# Side-chain swaps in an antibody against a DUF1851 protein

The target is a DUF1851 domain-containing protein, and the sequence used here may represent just one domain of it. The binding site is mostly helical, with acidic side chains lying among hydrophobic ones and a few basic residues.

Target sequence: MFYRDLFQVFGPDPLYKEEEGIAILREQYGIEAPEQIFKQIYCGLSNNSEFQTLYGHLNLKSLKWDLVRLKTAEFTKFGRNATYPDYMLEISEDFNACGSKFCIDAREEVANHWLKFGTWAEPPMFIERSLIIPGESGLHLMEGHTILGTLLGAIKYKFVQLADTHELYIASQK

The binder is an antibody Fv, made of a heavy-chain variable domain (VH) and a light-chain variable domain (VL).

Starting design: VH: QITLKESGPTLVKPTQTLTLTCTVSGFSLTKHSVHWIRQPPGKALEWLGVIFVRGKTKYNAAFMSRLTITKDNSKNQVVLTMNNMDPVDTATYYCARLSMFHPGRTYWGQGTLVTVSS VL: DIQMTQSPSSLSASVGDRVTITCKASQDIEDELAWYQQKPGKAPKLLIYDADTRQTGVPDRFSGSGYGTDFTFTISSLQPEDIATYFCQQSDRYPWTFGQGTKLEIK

In silico complex, binder last:
Amino acid sequence: MFYRDLFQVFGPDPLYKEEEGIAILREQYGIEAPEQIFKQIYCGLSNNSEFQTLYGHLNLKSLKWDLVRLKTAEFTKFGRNATYPDYMLEISEDFNACGSKFCIDAREEVANHWLKFGTWAEPPMFIERSLIIPGESGLHLMEGHTILGTLLGAIKYKFVQLADTHELYIASQK
Amino acid sequence: QITLKESGPTLVKPTQTLTLTCTVSGFSLTKHSVHWIRQPPGKALEWLGVIFVRGKTKYNAAFMSRLTITKDNSKNQVVLTMNNMDPVDTATYYCARLSMFHPGRTYWGQGTLVTVSS
Amino acid sequence: DIQMTQSPSSLSASVGDRVTITCKASQDIEDELAWYQQKPGKAPKLLIYDADTRQTGVPDRFSGSGYGTDFTFTISSLQPEDIATYFCQQSDRYPWTFGQGTKLEIK
Repeated sequence: MFYRDLFQVFGPDPLYKEEEGIAILREQYGIEAPEQIFKQIYCGLSNNSEFQTLYGHLNLKSLKWDLVRLKTAEFTKFGRNATYPDYMLEISEDFNACGSKFCIDAREEVANHWLKFGTWAEPPMFIERSLIIPGESGLHLMEGHTILGTLLGAIKYKFVQLADTHELYIASQK
Repeated sequence: QITLKESGPTLVKPTQTLTLTCTVSGFSLTKHSVHWIRQPPGKALEWLGVIFVRGKTKYNAAFMSRLTITKDNSKNQVVLTMNNMDPVDTATYYCARLSMFHPGRTYWGQGTLVTVSS
Repeated sequence: DIQMTQSPSSLSASVGDRVTITCKASQDIEDELAWYQQKPGKAPKLLIYDADTRQTGVPDRFSGSGYGTDFTFTISSLQPEDIATYFCQQSDRYPWTFGQGTKLEIK
């Protein structure tokens, strides 16, 4: 089962088939991943054209997902290895001259989580660059450009008291 | 091939409004920011501002009272508008795709000289 | 705003000479410093970024060094085609700012 095959499982309306499709991936194809990866990447982005272009060649059974923590400073380097770096820059600039928590996010519960815990509620998702660009090293941001942009803005403008470390998912080769 | 090209008037009278259009090719304005920079004859480059992918702008405070940057993603155009032109605004105006995260991926237009004179 | 002070403002040297240009930032910009070459009537050409990294296609005789506030640009063996004005630029924070330039001439 490759990423390009996910459309066969989830179809044109993937959320309608979420539980069913995830069960097929686990039980028939032996795919192992965190629940957030199944829901947000394998289901939710199964028919996304850019994801199909970038990740269609990945064998999902051969991927290993780890949830790890890194220090705040480690995240400032990841903008160079993102699909949408200028989008992250724009998000980070939302904190400039801001007077309310809604610069963090328009949804009050998301903004309050940042204010209370100094980090994201759901981690961003990275992949080892060698899996998508031969000979390259480091991590590539697959999903979470908004929350990484928020972290970068919080580092620069100090609107939020940040946690010392932040969680991320990393895909690597088994 | 990535290109940017500035177009607009080359002569403007004092107090008039300058409008310059940057036409881009080889990349999408929905994925990349565009900057405006100018250079008065024989002087240093001056950064004017940037328009980001979602359309948010940031301007140099020295110019922000009379400067507007807009874009049309479907036309691949970024537009600079500068009010109340003065002879000291005589400069070559550039649009550029620059990246804070990857400065080695820089692309400049060839520039257009705008003379402000009565 | 971060002021970029370049030295010298002009320089005359012979082919084969080692040329050194300095740039000083008014605040710590880490390594967020670029060096440009500009010939008359042309757009600036990026030579060095991140203080010390050569842009693709730039000859080995061009180099940069520095961190924080003090930066150096070097041409190890000056060539006739290197006649130009050279600028430093910081990209650490908006507004981006440029040095006033160093006009380089061949004796």

Numbering runs sequentially along each chain and follows no antibody scheme. In the starting model, the CDR-H1 loop meets target Glu50, Tyr84 and Asp86, while CDR-H2 lies along the helical stretch from target Asp86 to Asp94. CDR-H3 rests against a patch that includes target Pro85, Leu89 and Leu152, and VL reaches target Arg80 and Glu93.

Every structure and binding outcome here comes from computation, not from experiment. Each mutant is made from the incumbent, the best design so far, and is compared with it.

## 1. VH His32→Tyr

Computed binding goes up with VH His32→Tyr. This CDR-H1 residue only grazes target Asp86, whether it is histidine or tyrosine. Elsewhere, VH Phe101 loses a backbone hydrogen bond to target Arg80, so the contacts do not explain the gain. The mutant becomes the incumbent.

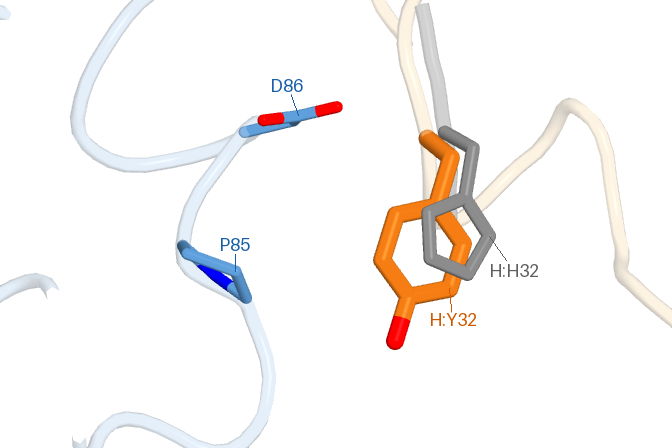
VH His32→Tyr near target Pro85 and Asp86, with the old side chain in gray, the new one in orange and target residues in blue. Dashes in these pictures mark polar contacts in a single prediction; the description keeps to bonds found in a majority of the models.

## 2. VH Ser33→Glu/VL Tyr94→Arg

The modelled interaction gets much weaker with VH Ser33→Glu/VL Tyr94→Arg. In the incumbent, the CDR-H1 serine makes a backbone hydrogen bond to target Asp86, and the CDR-L3 tyrosine rests against target Glu93. The mutant cannot be placed reliably on the target. A glutamate beside target Asp86 could bring both crowding and charge repulsion, but either swap may be responsible, and neither is kept.

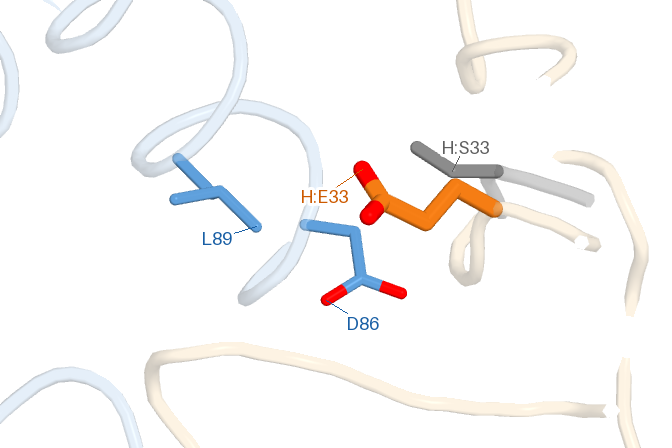
VH Ser33→Glu with target Asp86 and Leu89.

## 3. VH Lys56→His

VH Lys56→His is predicted to impair binding. In CDR-H2, the lysine lies against target Glu90, makes a backbone hydrogen bond to it and forms a salt bridge with target Asp94. Histidine still touches and hydrogen-bonds to target Glu90, but the salt bridge disappears. A shorter, mostly neutral side chain probably suits this acidic spot less well, and lysine stays.

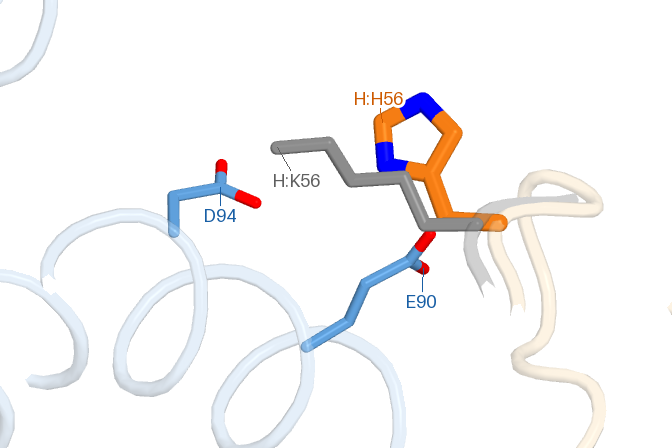
VH Lys56→His beside target Glu90 and Asp94.

## 4. VH Lys31→Asn/VH Phe52→Lys

With VH Lys31→Asn/VH Phe52→Lys, computed binding goes down sharply. The CDR-H1 lysine pairs with target Glu50 and leans on target Tyr84, while the CDR-H2 phenylalanine covers target Leu89 and Glu90. No dependable arrangement emerges for the mutant. Losing a salt bridge could matter, as could putting a charge against a leucine, but the two effects cannot be separated. Both swaps are dropped.

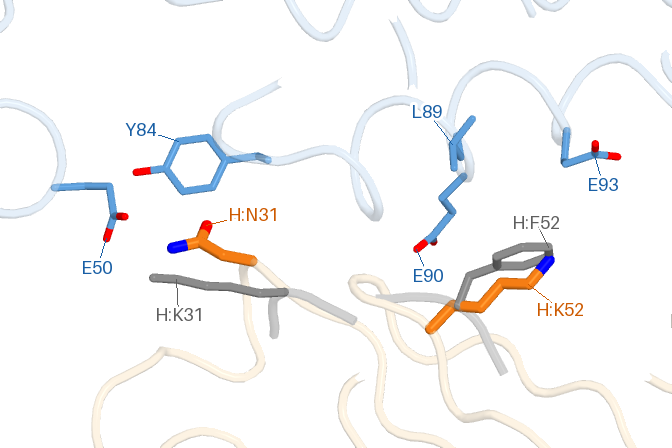
VH Lys31→Asn/VH Phe52→Lys with target Glu50, Tyr84, Leu89, Glu90 and Glu93.

## 5. VH Val53→Tyr

VH Val53→Tyr is predicted to be very harmful. The CDR-H2 valine sits against target Asp86 and Tyr87, and its backbone hydrogen-bonds to target Glu90. Tyrosine may simply be too large for that space, although the mutant complex is too uncertain to confirm this. The incumbent keeps its valine.

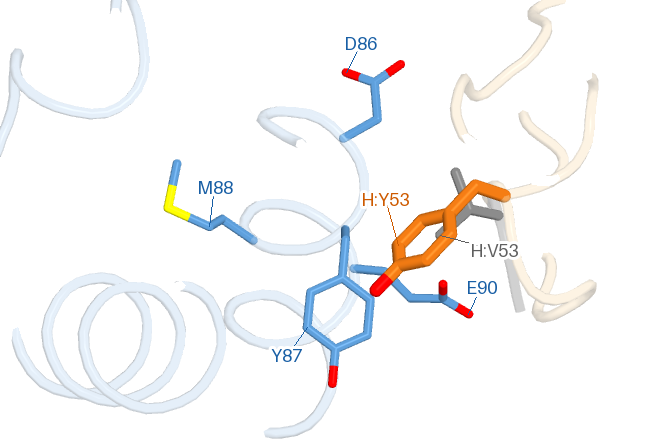
VH Val53→Tyr laid onto the incumbent's pose, with target Asp86, Tyr87, Met88 and Glu90.

## 6. VH Lys56→Tyr

After VH Lys56→Tyr, the modelled interaction gets far weaker. The lysine's contacts with target Glu90 and Asp94 give way to a model with no trustworthy placement. Like histidine, tyrosine puts a ring where a flexible, positively charged chain had been. Together, the two results suggest that reach and charge matter here, and the incumbent stands.

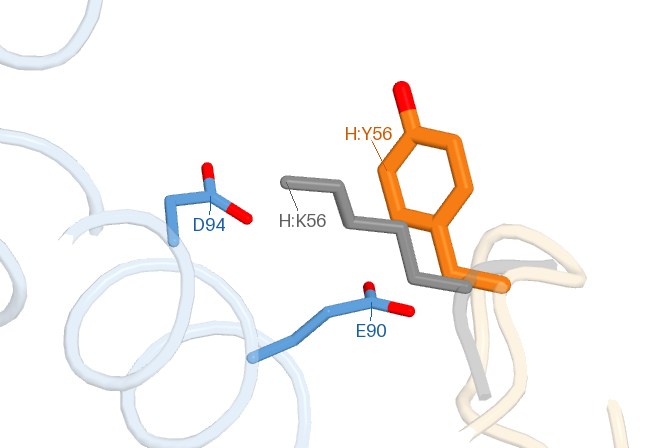
VH Lys56→Tyr beside target Glu90 and Asp94.

## 7. VH Lys31→Arg

VH Lys31→Arg leaves computed binding about the same. Arginine reproduces both the salt bridge to target Glu50 and the packing against target Tyr84. Either long, basic side chain seems able to fill this CDR-H1 role. With no clear gain, the swap is not carried forward.

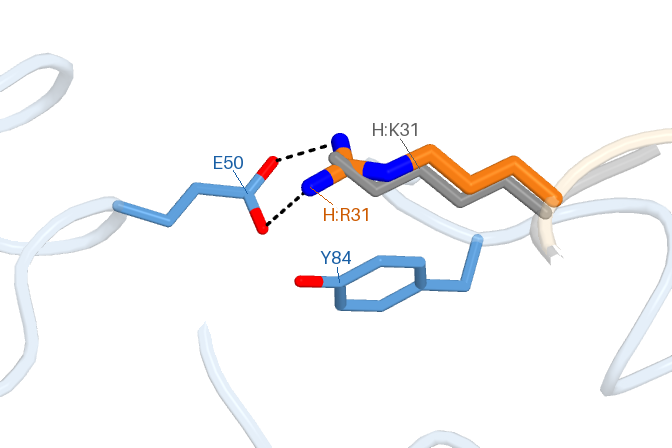
VH Lys31→Arg with target Glu50 and Tyr84.

## 8. VH Arg54→Trp

VH Arg54→Trp is predicted to impair binding severely. This CDR-H2 arginine lies against target Tyr87 and Glu90, makes a backbone hydrogen bond to the latter and forms salt bridges with target Glu90 and Asp94. The mutant has no well-defined position on the target. A broad, rigid indole may fit poorly where a flexible chain lay, and the swap is discarded.

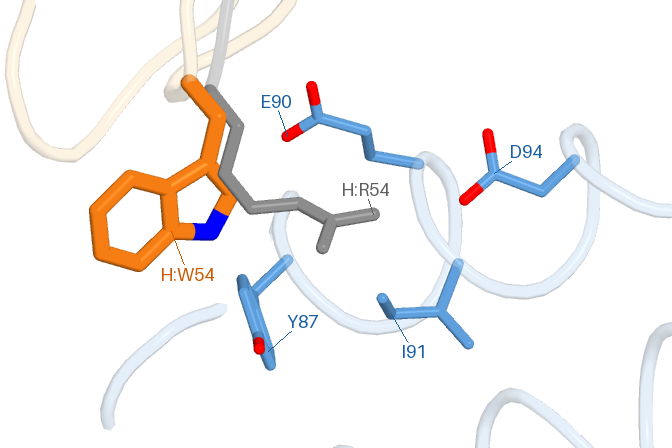
VH Arg54→Trp among target Tyr87, Glu90, Ile91 and Asp94.

## 9. VL Ser91→Tyr

The modelled interaction gets stronger with VL Ser91→Tyr. The CDR-L3 serine has no consistent target contact, and the tyrosine only brushes target Lys156. However, CDR-H3 gains hydrogen bonds, between VH Ser99 and target Asp86 and between the backbones of VH Phe101 and target Arg80. The benefit may therefore be indirect, with the larger side chain supporting the neighbouring loop. This mutant is the new incumbent.

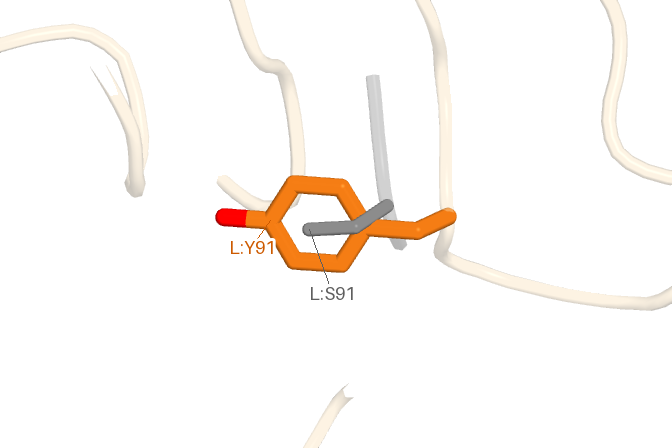
VL Ser91→Tyr, with no target residue close enough to be drawn.

## 10. VH Arg54→Lys

Computed binding goes down steeply with VH Arg54→Lys. Lysine preserves the packing against target Tyr87 and Glu90 and the backbone hydrogen bond, but it forms neither of arginine's salt bridges. VH Phe101 also loses its backbone bond to target Arg80, while VH Ser33 gains a hydrogen bond to target Asp86 and VH Lys56 gains packing against target Glu90.

These mixed changes do not establish why the drop is so large. They do show that keeping a charge need not keep its contacts. The incumbent is unchanged.

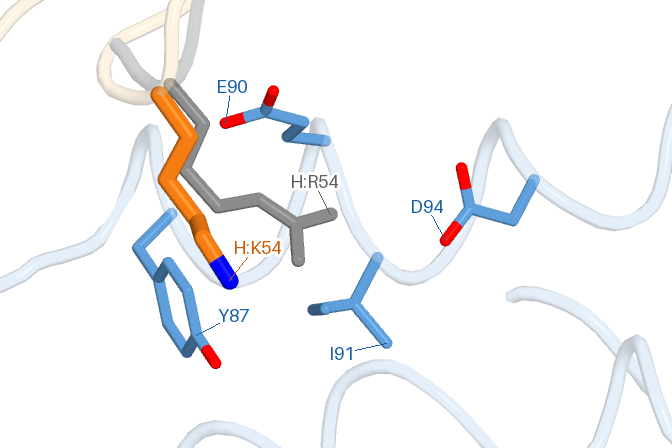
VH Arg54→Lys among target Tyr87, Glu90, Ile91 and Asp94.

## 11. VH Arg54→His

VH Arg54→His is predicted to be strongly harmful. The model no longer settles on a credible complex, so there are no new contacts to compare with arginine's. Histidine is much smaller than tryptophan, which suggests that shape, as well as bulk, matters beside target Tyr87 and Glu90. The swap is set aside.

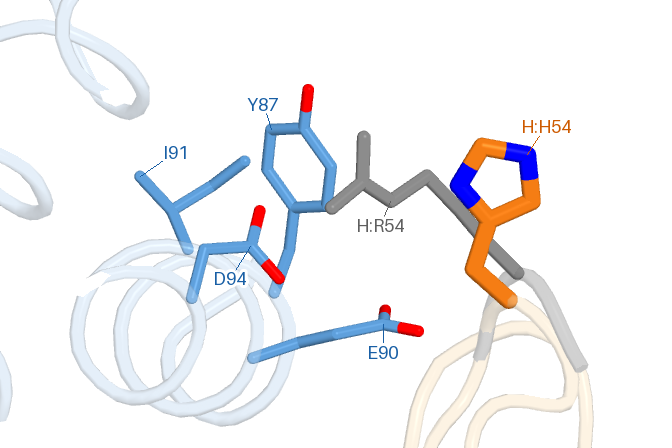
VH Arg54→His among target Tyr87, Glu90, Ile91 and Asp94.

## 12. VH Tyr32→Trp/VH Arg54→Gln

VH Tyr32→Trp/VH Arg54→Gln is predicted to improve binding. Where the CDR-H1 tyrosine only skims target Pro85 and Asp86, tryptophan packs against the proline, whose ring is a natural partner for an aromatic face. Glutamine gives up arginine's salt bridges but retains the packing against target Tyr87 and Glu90 and the backbone hydrogen bond.

Those salt bridges are thus dispensable in this setting, and their loss alone may not explain the lysine result. The new packing could be driving the gain, but neither swap is tested alone. Both enter the incumbent.

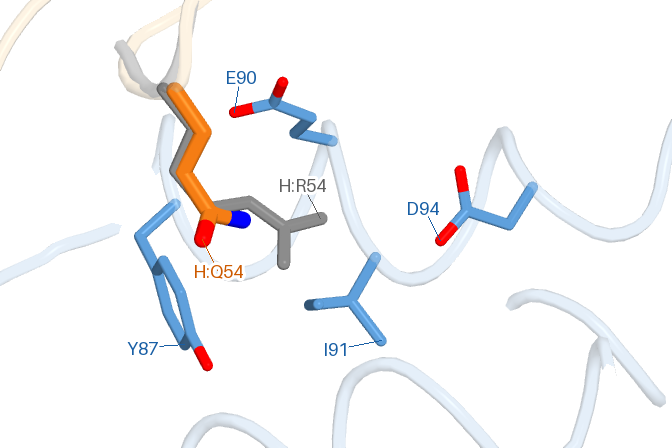
VH Arg54→Gln among target Tyr87, Glu90, Ile91 and Asp94.

## 13. VH Ser33→His/VH Leu98→Asn

With VH Ser33→His/VH Leu98→Asn, the modelled interaction gets much weaker. The serine nestles against target Asp86 and bonds to it through the backbone, whereas the CDR-H3 leucine hardly reaches that residue. The mutant's placement is unresolved. Histidine may crowd the aspartate, or asparagine may unsettle CDR-H3, and neither swap is retained.

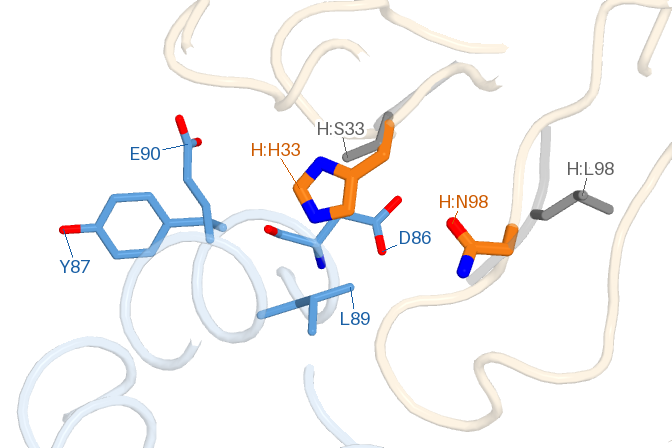
VH Ser33→His/VH Leu98→Asn laid onto the incumbent's pose, with target Asp86, Tyr87, Leu89 and Glu90.

## 14. VH Ser33→Lys/VL Tyr94→Phe

VH Ser33→Lys/VL Tyr94→Phe sends computed binding far down. The incumbent's serine meets target Asp86 and its tyrosine meets target Glu93, but the mutant yields no reliable contacts. Although lysine complements an aspartate in charge, acidic, aromatic and basic replacements for VH Ser33 all accompany large losses. Limited room is a plausible common cause, with the caveat that each comes with a second swap. The incumbent holds.

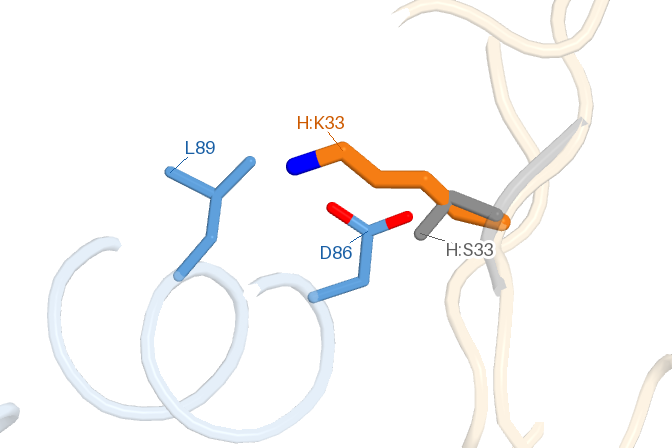
VH Ser33→Lys laid onto the incumbent's pose, with target Asp86 and Leu89.

## 15. VH Phe52→Leu/VH Gln54→Tyr

VH Phe52→Leu/VH Gln54→Tyr is predicted to impair binding greatly. In CDR-H2, the phenylalanine covers target Leu89 and Glu90, and the glutamine lies against target Tyr87 and Glu90. The mutant finds no convincing fit. Leucine offers less packing surface, and tyrosine brings another ring to VH position 54, so either could contribute. Both are left behind.

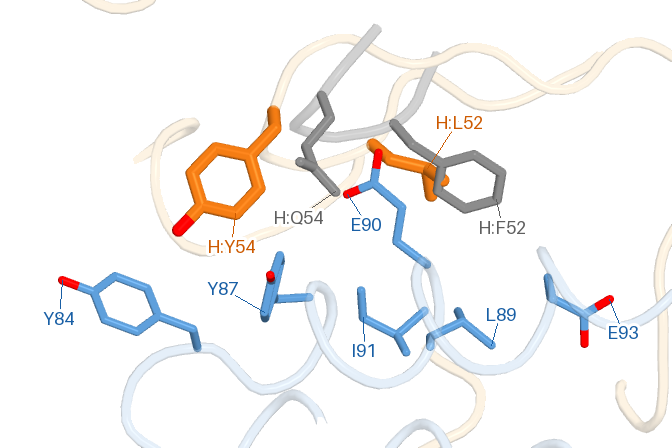
VH Phe52→Leu/VH Gln54→Tyr with target Tyr84, Tyr87, Leu89, Glu90, Ile91 and Glu93.

## 16. VH Ser33→Thr/VH Arg105→Ser

VH Ser33→Thr/VH Arg105→Ser is predicted to be helpful. Threonine keeps serine's packing and backbone bond to target Asp86 and adds another hydrogen bond to it. VH position 105, in CDR-H3, has no lasting target contact before or after. Meanwhile, VH Phe101 loses its packing against target Gly79, and VH His102 loses a hydrogen bond to the backbone of target Arg80.

Threonine adds only a methyl group, which may orient the hydroxyl without crowding the site. An indirect effect of VH Ser105 remains possible, and both swaps join the incumbent.

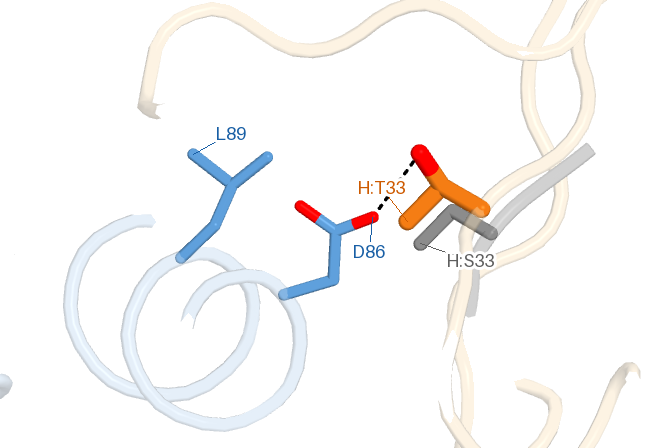
VH Ser33→Thr with target Asp86 and Leu89.

## 17. VH Phe101→Ile

VH Phe101→Ile is predicted to be harmless, with binding essentially unchanged. Both CDR-H3 side chains contact target Pro85, Met88 and Leu89, and isoleucine trades target Leu152 for target Gly79. This patch appears to accept either an aromatic or a branched hydrophobic residue. The incumbent keeps phenylalanine.

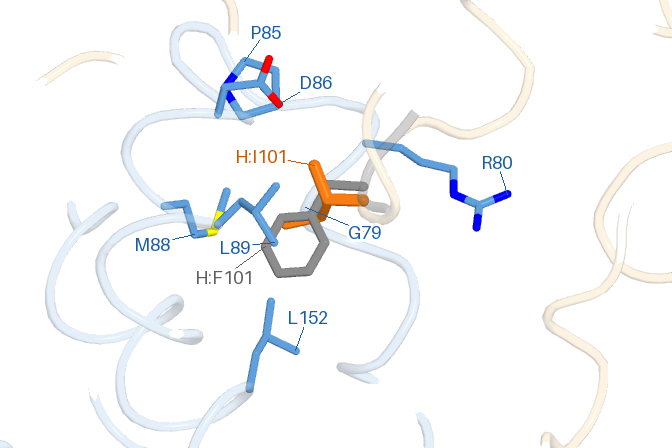
VH Phe101→Ile with target Gly79, Arg80, Pro85, Asp86, Met88, Leu89 and Leu152.

## The final design

Mutant 16 is the best of the series, with far better computed binding than the start and a confidently predicted interface. Relative to the starting design, it carries VH His32→Trp/VH Ser33→Thr/VH Arg54→Gln/VH Arg105→Ser/VL Ser91→Tyr.

Final sequence: VH: QITLKESGPTLVKPTQTLTLTCTVSGFSLTKWTVHWIRQPPGKALEWLGVIFVQGKTKYNAAFMSRLTITKDNSKNQVVLTMNNMDPVDTATYYCARLSMFHPGSTYWGQGTLVTVSS VL: DIQMTQSPSSLSASVGDRVTITCKASQDIEDELAWYQQKPGKAPKLLIYDADTRQTGVPDRFSGSGYGTDFTFTISSLQPEDIATYFCQQYDRYPWTFGQGTKLEIK

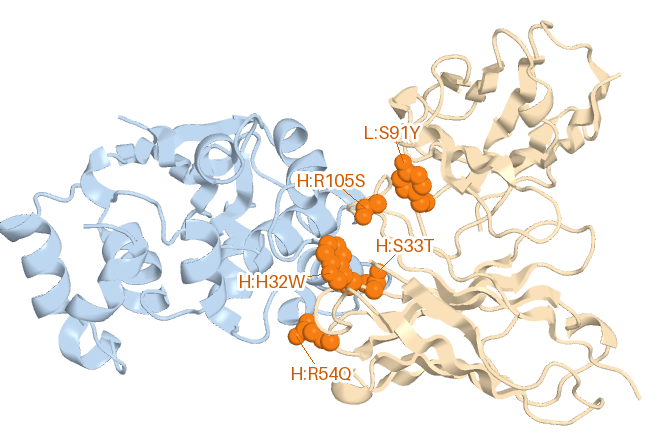
The whole final complex, with the target in pale blue, the binder in pale orange and the side chains that differ from the start as orange spheres.

## What this target wants from a binder

The predictions favor a close, polar fit around target Asp86, which takes hydrogen bonds from VH Thr33, Ser99 and His102. At VH position 33, that means a small hydroxyl-bearing residue. Beside it they favor hydrophobic cover: VH Trp32 on target Pro85, VH Phe52 and Met100 on target Leu89, and phenylalanine or isoleucine at VH position 101.

Along the acidic helix, the preferred pattern is a compact valine at VH position 53, glutamine (tested only with VH Trp32) or arginine at VH position 54, and lysine at VH position 56 to reach target Asp94. Lysine and arginine serve about equally at VH position 31, and tyrosine is favored at VL position 91 despite little direct contact. The final model also pairs VH Lys58 with target Glu93, VL Asp31 with target Lys77 and VL Asp50 with target Arg80, though no mutant tests these salt bridges.

The predictions argue against tyrosine at VH position 53, rings at VH positions 54 and 56, and even the conservative-looking lysine at VH position 54. Large residues at VH position 33 and replacements for VH Phe52 also look unfavorable, although that evidence comes only from paired swaps.